Interviewer: The target is the phosphocarrier protein HPr, from Eubacteriales.

Target sequence: MKTATYTVTNALGIHARPAADIARFVGKHKSEVTLTNGAKKANGKSVLMITALGAKKGAEVTVTVSGEDEEEVFTQLDDMFAHGFYEE

Starting binder: SILKERRRIYKKYGPKRAEKEYKKTKKKLKELGPSEETLKTLSKFLDTLEFLLEKYKKDPKKVEFEANEHLEIFKEIVKELEEEKKKKENQ

Predicted complex (target, then binder):
Amino acid sequence: MKTATYTVTNALGIHARPAADIARFVGKHKSEVTLTNGAKKANGKSVLMITALGAKKGAEVTVTVSGEDEEEVFTQLDDMFAHGFYEE
Amino acid sequence: SILKERRRIYKKYGPKRAEKEYKKTKKKLKELGPSEETLKTLSKFLDTLEFLLEKYKKDPKKVEFEANEHLEIFKEIVKELEEEKKKKENQ
């Protein structure tokens, strides 16, 4: 199991575009992924649930990855957060 | 990287076909009867998509990628809702 907490850095936060990028990537892999913003939790395979986190710039989002391919999945999710979902 | 995959995978509809696909997908969403909470979550995204499709008709070269990207995301969201409805019915 791999877990980390990220501060959202891109201006629009985790809106539908980043949510879709996460869900598509996670959906191609075997690991379970959970994203948490305060009391809200999202399945990492669900565009709708991730968008519903309401994670704006400055939000602290906890990511938990567990499964056979958790290292690969966690590494890519880490890259997404580190680069602000490749948005300004 | 993920950026290359994003740019490579989106289909390119022309403005007329993009509008047709949007209307078809919006009809599917309406038929699914989504909750008020789901509609609130999607409201800003759908406003943006409608704006992009209107601009796509008027100035196709400026918003081709963004319009098609948002349309594909919308189709994915509706597919997700369809799958959720199937799971509830099999309960």
């Amino acid at each position: 199991m791999k877990t980390a907490t990220y501060t959202v850095t891109n201006a629009l936060g985790i809106h539908a575009r980043p949510a879709a990028d996460i869900a598509r990537f996670v959906g191609k892999h075997k690991s379970e992924v959970t994203l948490t913003n305060g009391a809200k939790k999202a399945n990492g395979k669900s565009v709708l649930m991730i968008t519903a986190l309401g994670a704006k710039k400055g939000a602290e989002v906890t990511v938990t990855v567990s499964g056979e391919d958790e290292e690969e999945v966690f590494t890519q999710l880490d890259d997404m957060f580190a680069h602000g979902f490749y948005e300004e | 990287s993920i950026l290359k995959e994003r740019r490579r995978i989106y289909k390119k509809y022309g403005p007329k076909r993009a509008e047709k696909e949007y209307k078809k997908t919006k009809k599917k969403l309406k038929e699914l009867g989504p909750s008020e909470e789901t509609l609130k979550t999607l409201s800003k995204f759908l406003d943006t998509l409608e704006f992009l499709l209107e601009k796509y008709k008027k100035d196709p070269k400026k918003v081709e990628f963004e319009a098609n990207e948002h349309l594909e995301i919308f189709k994915e969201i509706v597919k997700e809702l369809e799958e959720e409805k199937k799971k509830k019915e099999n309960q």

All structures and binding outcomes here come from computation, not measurement.

What happens with p.Ile2Val/p.Ile73Leu/p.Leu81Phe in the binder?

Designer: Predicted binding is reduced. In helix 1, Val2 keeps target Tyr86 and adds Asp21 and Met80. In helix 4, Leu73 still meets target Arg17 and Ala20, but Phe81 only grazes target Leu48, where leucine nestled. The rigid ring may fit poorly, though no change is isolated.

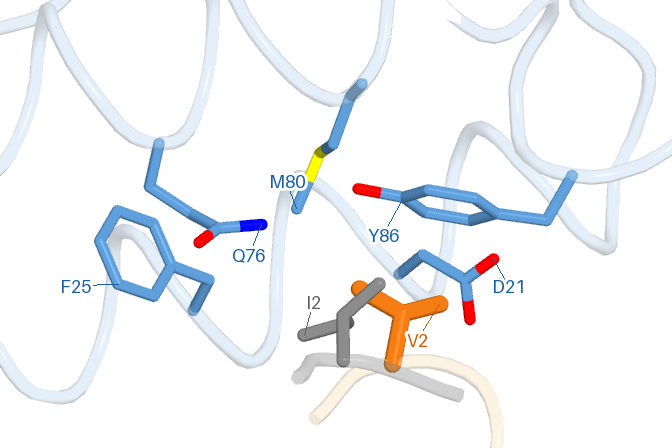
Position 2 (p.Ile2Val) near target Asp21, Met80 and Tyr86, with the old side chain gray, the new orange and target residues blue. The close-ups each come from a single predicted structure, whose polar contacts are dashed; some don't hold up in repeat predictions, and the text doesn't count them.

Interviewer: And p.Glu80Arg?

Designer: The calculation strongly disfavors it. The binder's Glu80, in helix 4, hydrogen-bonds to target Ser46 and the backbone of Val47 and Leu48. Arginine merely rests against target Lys45. Backbone amides at the start of a helix welcome a carboxylate, which probably explains the loss.

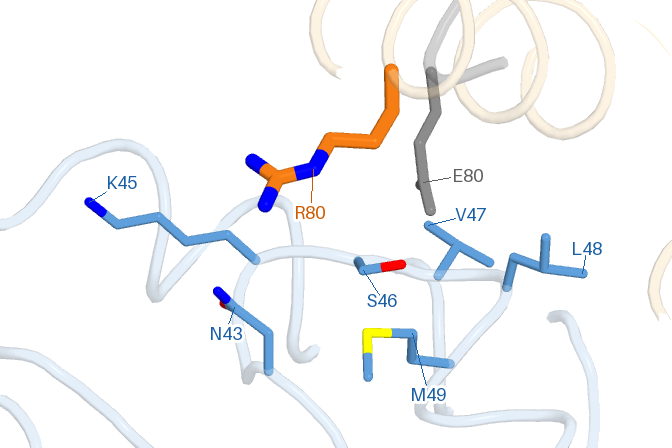
p.Glu80Arg beside target Lys45, Ser46, Val47 and Leu48.

Interviewer: What about p.Glu76Met?

Designer: Predicted binding is improved, making this the incumbent. This helix 4 position gives up a salt bridge with target Arg24 but still lies against it, and now reaches Ala20. The added nonpolar contact may outweigh an exposed charge pair.

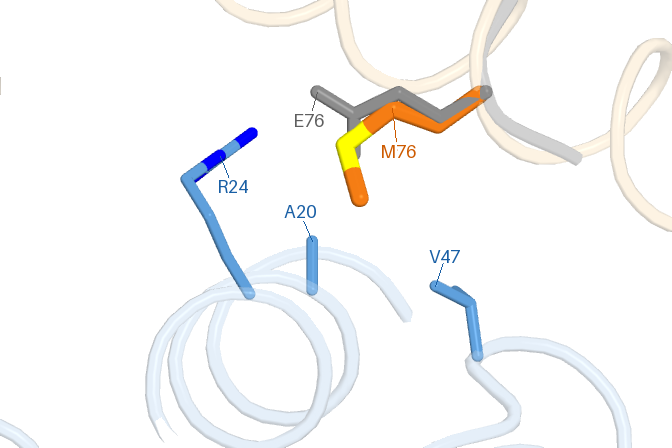
p.Glu76Met with target Ala20 and Arg24.

Interviewer: How does p.Leu42Glu/p.Phe45Met/p.Phe65Leu fare?

Designer: It is disfavored by the calculation. In helix 3, Met45 retains target Ala16, but Glu42 puts a charge against target Leu48 and Thr51, and binder Thr38 loses Leu48. Position 65 makes no lasting contact either way. Charge on a largely nonpolar patch is a plausible cost.

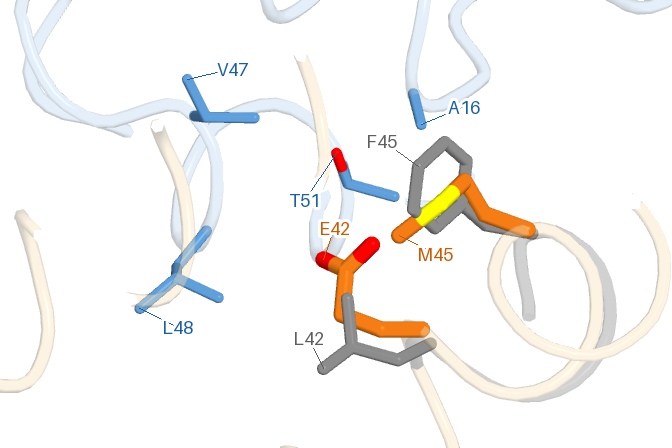
p.Leu42Glu/p.Phe45Met near target Ala16, Leu48 and Thr51.

Interviewer: And p.Phe51Tyr?

Designer: Predicted binding is essentially unchanged, so the incumbent stays. Neither ring at this helix 3 position steadily touches the target, so the hydroxyl presumably has little to offer.

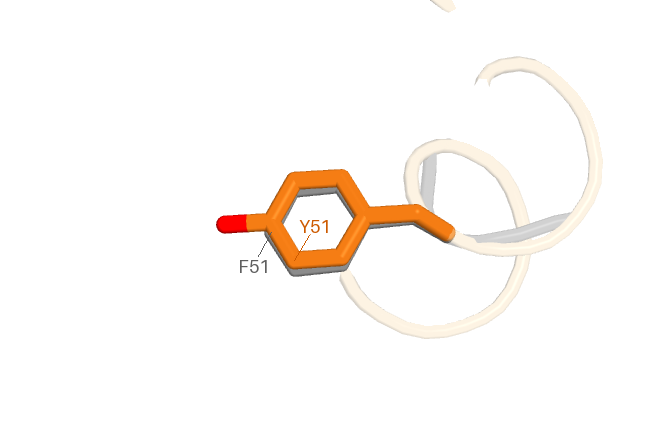
p.Phe51Tyr, with no target residue near enough to draw.

Interviewer: What comes of p.Thr25Val/p.Phe45Ile/p.Met76Glu?

Designer: The calculation favors it, and it becomes the incumbent. Ile45 keeps target Ala16 and adds Thr51, Glu76 regains its salt bridge with target Arg24, and Val25, in helix 2, stays off the interface. Binder Thr48 and Phe51 now reach target His15 and Leu12, while binder Tyr10 and Leu42 release Arg24 and Leu48. Compact isoleucine may seat helix 3 better. Since methionine earlier beat glutamate, the reversion need not be what helps.

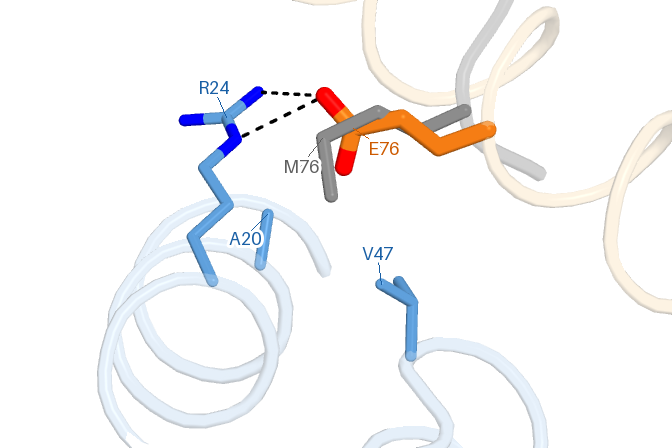
p.Met76Glu with target Ala20 and Arg24.

Interviewer: Next, p.Thr38Met/p.Thr41Met/p.Ile45Ser?

Designer: Predicted binding falls sharply, and the binder shifts. Met38 adds target Ala52, but Met41 exchanges target Leu48 and Thr51 for Lys40. Ser45 hydrogen-bonds to the backbone of target Ala16 in place of isoleucine's packing. Contacts with target His15 and Leu12 vanish. Longer side chains and lost nonpolar bulk may together unseat helix 3.

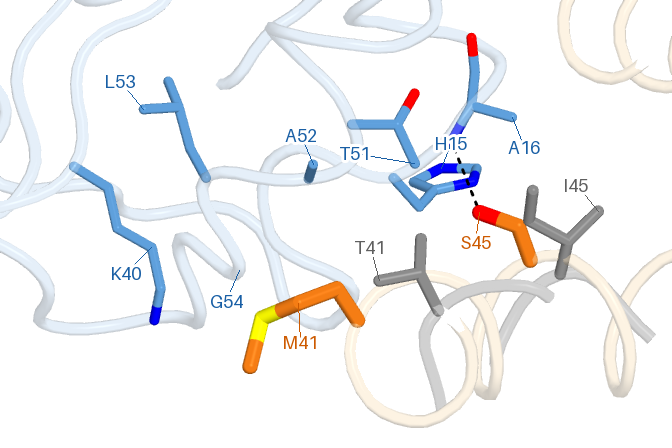
p.Thr41Met/p.Ile45Ser near target Ala16, Lys40 and Thr51, with the old binder overlaid on the new pose.

Interviewer: What of p.Lys44Phe/p.Glu66Tyr/p.Glu80Asn?

Designer: This mutant is heavily disfavored by the calculation. Phe44, in helix 3, finds target His15 and Thr51, but Tyr66, in helix 4, forfeits a salt bridge with target Arg17. Asn80, shorter and neutral, loses the hydrogen bonds to target Ser46 and the adjoining backbone. Either loss could outweigh the new packing.

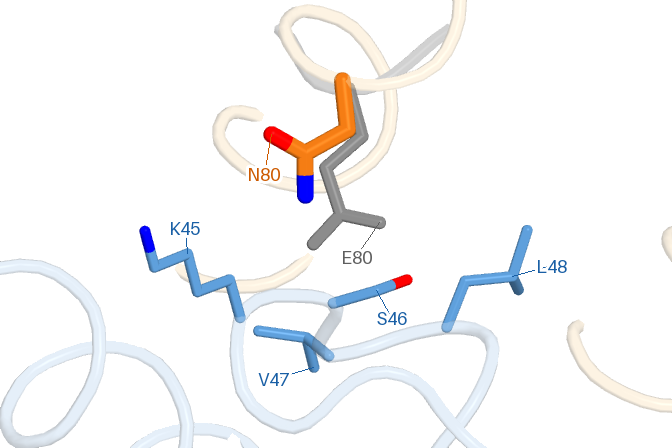
p.Glu80Asn beside target Ser46, Val47 and Leu48.

Interviewer: And p.Glu80Tyr?

Designer: Predicted binding is greatly reduced. Tyrosine leans on target Ser46 but makes none of glutamate's hydrogen bonds. With nothing else changed, this suggests that bulk cannot replace the carboxylate.

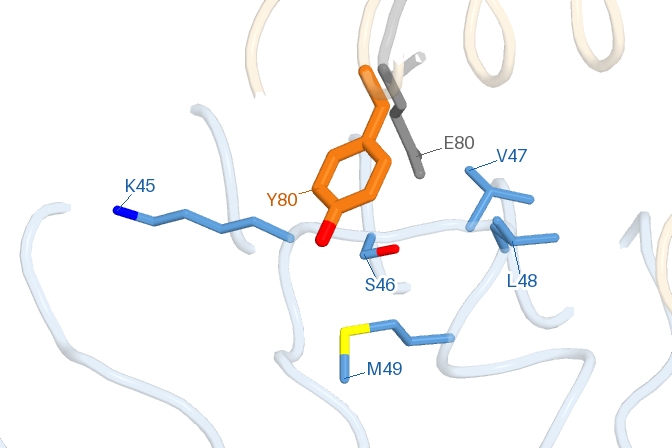
p.Glu80Tyr beside target Ser46, Val47 and Leu48.

Interviewer: How about p.Ala67Leu?

Designer: The calculation disfavors it. Neither residue at this helix 4 position holds the target, yet binder Ile45, Thr48 and Phe51 lose target Thr51, His15 and Leu12, while helix 1 gains contacts. Extra bulk might disturb the binder's own packing, but the contacts don't establish a cause.

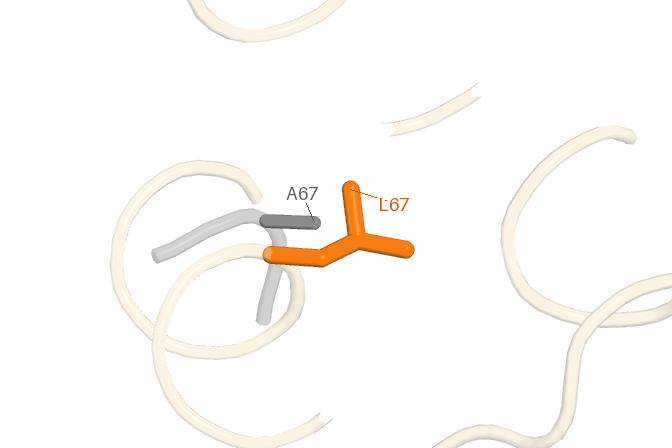
p.Ala67Leu, with no target residue within drawing range.

Interviewer: What does p.Glu76Ser/p.Ile77Glu/p.Glu80Arg do?

Designer: Predicted binding drops steeply, and no reliable bound arrangement emerges. The old side chains paired with target Arg24, covered Val47 and hydrogen-bonded around Ser46. Arginine at 80 was already costly alone, and a charge facing Val47 may compound that.

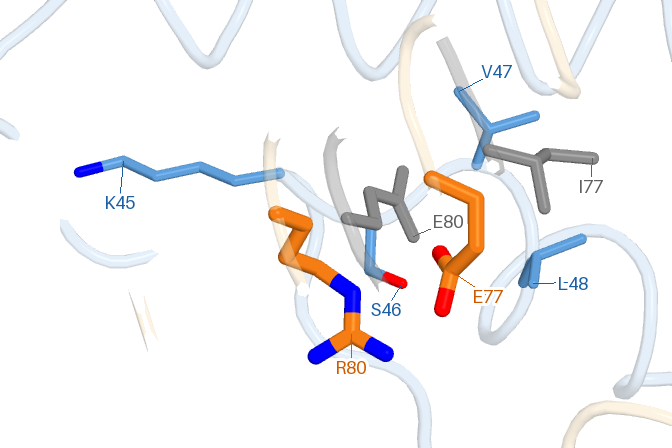
p.Ile77Glu/p.Glu80Arg near target Ser46, Val47 and Leu48.

Interviewer: And p.Ile45Gly/p.Phe65Gln/p.Ile73Leu?

Designer: It is strongly disfavored by the calculation, which cannot place the binder with confidence. In the incumbent, Ile45 and Ile73 share target Ala16, while Phe65 only brushes target Arg17. Glycine removes a side chain and tends to loosen helices, making it a suspect, though unproven.

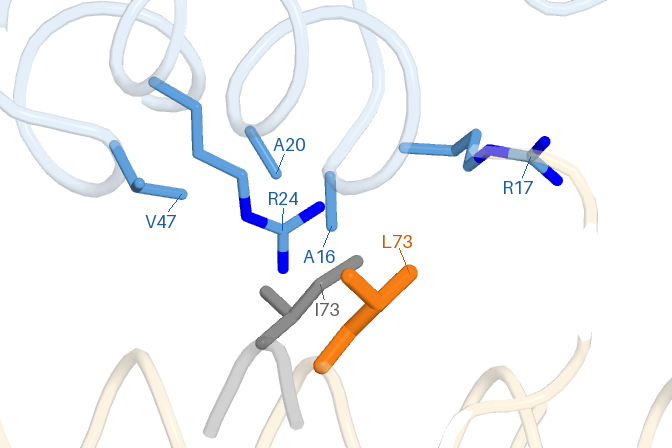
p.Ile73Leu near target Ala16, Arg17 and Ala20.

Interviewer: What happens with p.Glu69Pro?

Designer: There is a large reduction in predicted binding. Glu69 lay against target Arg17 and formed a salt bridge, and proline does neither. It may also distort helix 4, which could explain why helix 3 lets go of target Leu12 and His15.

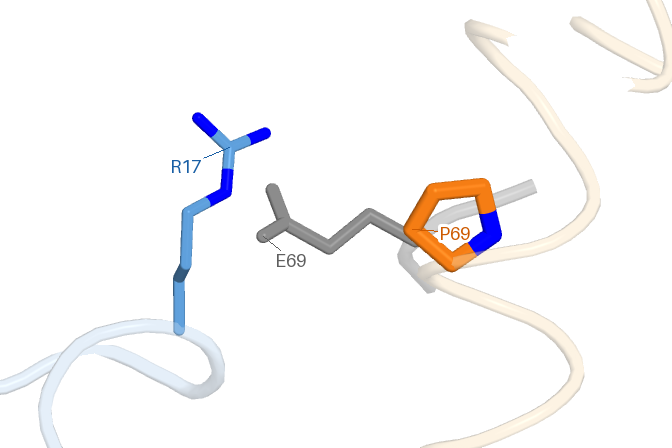
p.Glu69Pro with target Arg17.

Interviewer: And p.Ile45Val/p.Phe65Tyr/p.Glu69Tyr?

Designer: Predicted binding is reduced. Val45 keeps target Ala16 but loses Thr51, and Tyr65 skims target Arg17 as phenylalanine did. Tyr69 rests on Arg17 and hydrogen-bonds to target Asp21 and Arg24, without the salt bridge. Those new bonds apparently fail to offset the losses.

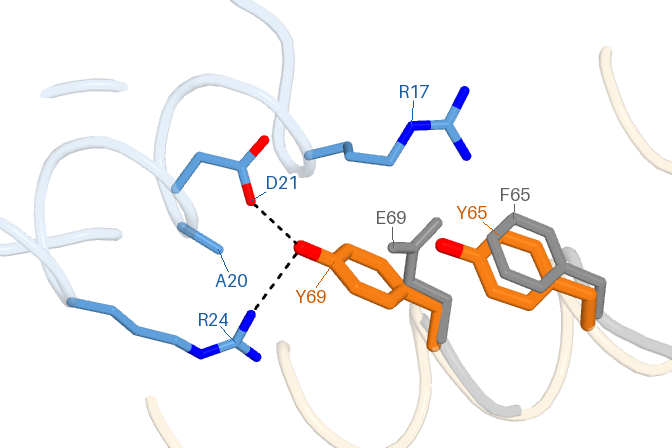
p.Phe65Tyr/p.Glu69Tyr near target Arg17, Asp21 and Arg24.

Interviewer: What about p.Glu76Ser alone?

Designer: The calculation shows no real preference, and the incumbent stands. Serine drops the salt bridge with target Arg24 and hardly reaches Val47, while binder Ile77 and Leu81 pick up target Leu48. As with methionine, that bridge looks dispensable.

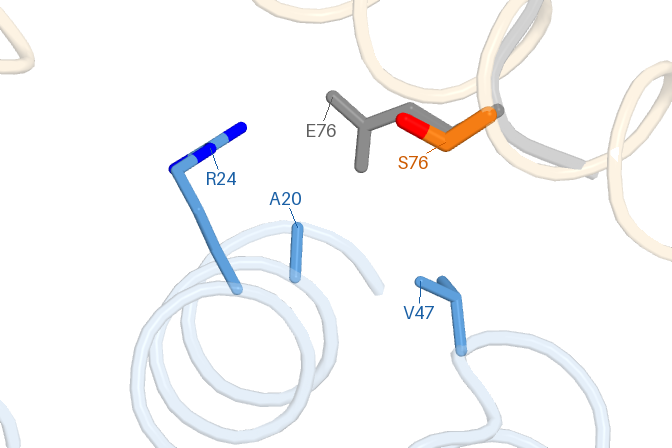
p.Glu76Ser near target Arg24 and Val47.

Interviewer: How does p.Ile45Arg/p.Leu52Lys/p.Glu80Gln do?

Designer: Predicted binding is much reduced. Arg45 keeps target Ala16 but not Thr51, and Lys52, in helix 3, loses a faint touch on target Leu12. Gln80 hydrogen-bonds to the backbone of target Lys45 and Val47, but no longer to Ser46 or Leu48. Both the neutral amide and the added positive charges could contribute.

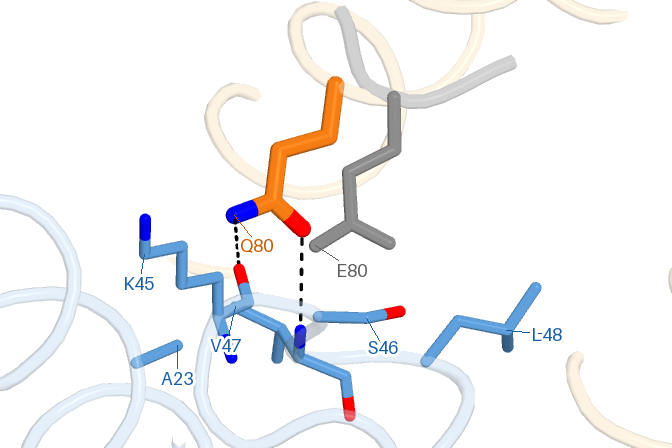
p.Glu80Gln beside target Lys45, Ser46, Val47 and Leu48.

Interviewer: And p.Leu52Phe?

Designer: Predicted binding is about the same, so it is not kept. The ring settles against target Leu12, His15 and Arg17, where leucine barely met Leu12. However, binder Ile73 loses Arg17 and Glu80 loses its packing on Val47, so the gains and losses may cancel.

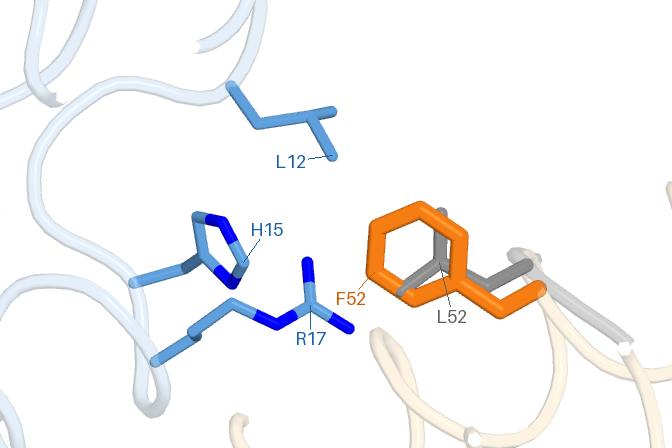
p.Leu52Phe with target Leu12, His15 and Arg17.

Interviewer: Which design comes out best overall?

Designer: The incumbent, which carries p.Thr25Val/p.Phe45Ile relative to the start, with position 76 back at glutamate. Its predicted binding is greatly improved, and its modelled interface is confident.

Final binder: SILKERRRIYKKYGPKRAEKEYKKVKKKLKELGPSEETLKTLSKILDTLEFLLEKYKKDPKKVEFEANEHLEIFKEIVKELEEEKKKKENQ

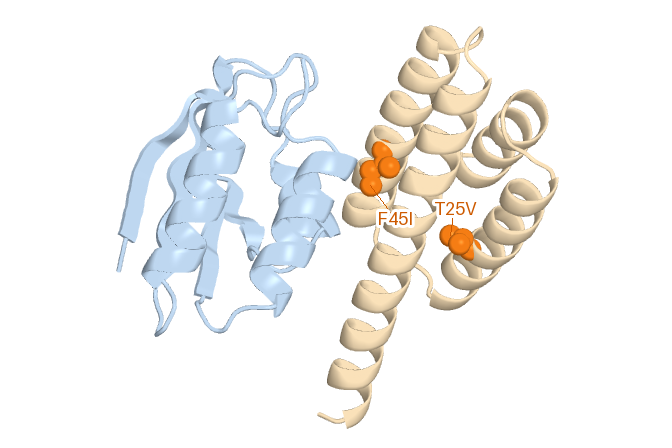
The final complex, with the target pale blue, the binder pale orange and side chains that differ from the start as orange spheres.

Interviewer: So what does this target want from a binder?

Designer: The predictions favor a nonpolar center on helices 3 and 4, flanked by acidic side chains. The clearest preference is for binder Glu80, hydrogen-bonding to target Ser46 and the backbone of Val47 and Leu48. Every mutant replacing it fares far worse. Binder Glu66 and Glu69 supply negative charge for target Arg17, whereas position 76, facing Arg24, tolerates methionine or serine.

In the center, the favored design sets Ile45 against target Ala16 and Thr51, Ile73 against Ala16, Arg17 and Ala20, and Ile77 against Val47. Its small Thr38 and Thr41 cover target Leu48, and its Thr48 and Phe51 reach target His15 and Leu12. Many of these preferences rest on combined changes, so they are less certain.

The predictions argue against proline at binder position 69, leucine at 67 and, more tentatively, charged or very small residues at the nonpolar positions. Extra contacts alone do not ensure better predicted binding.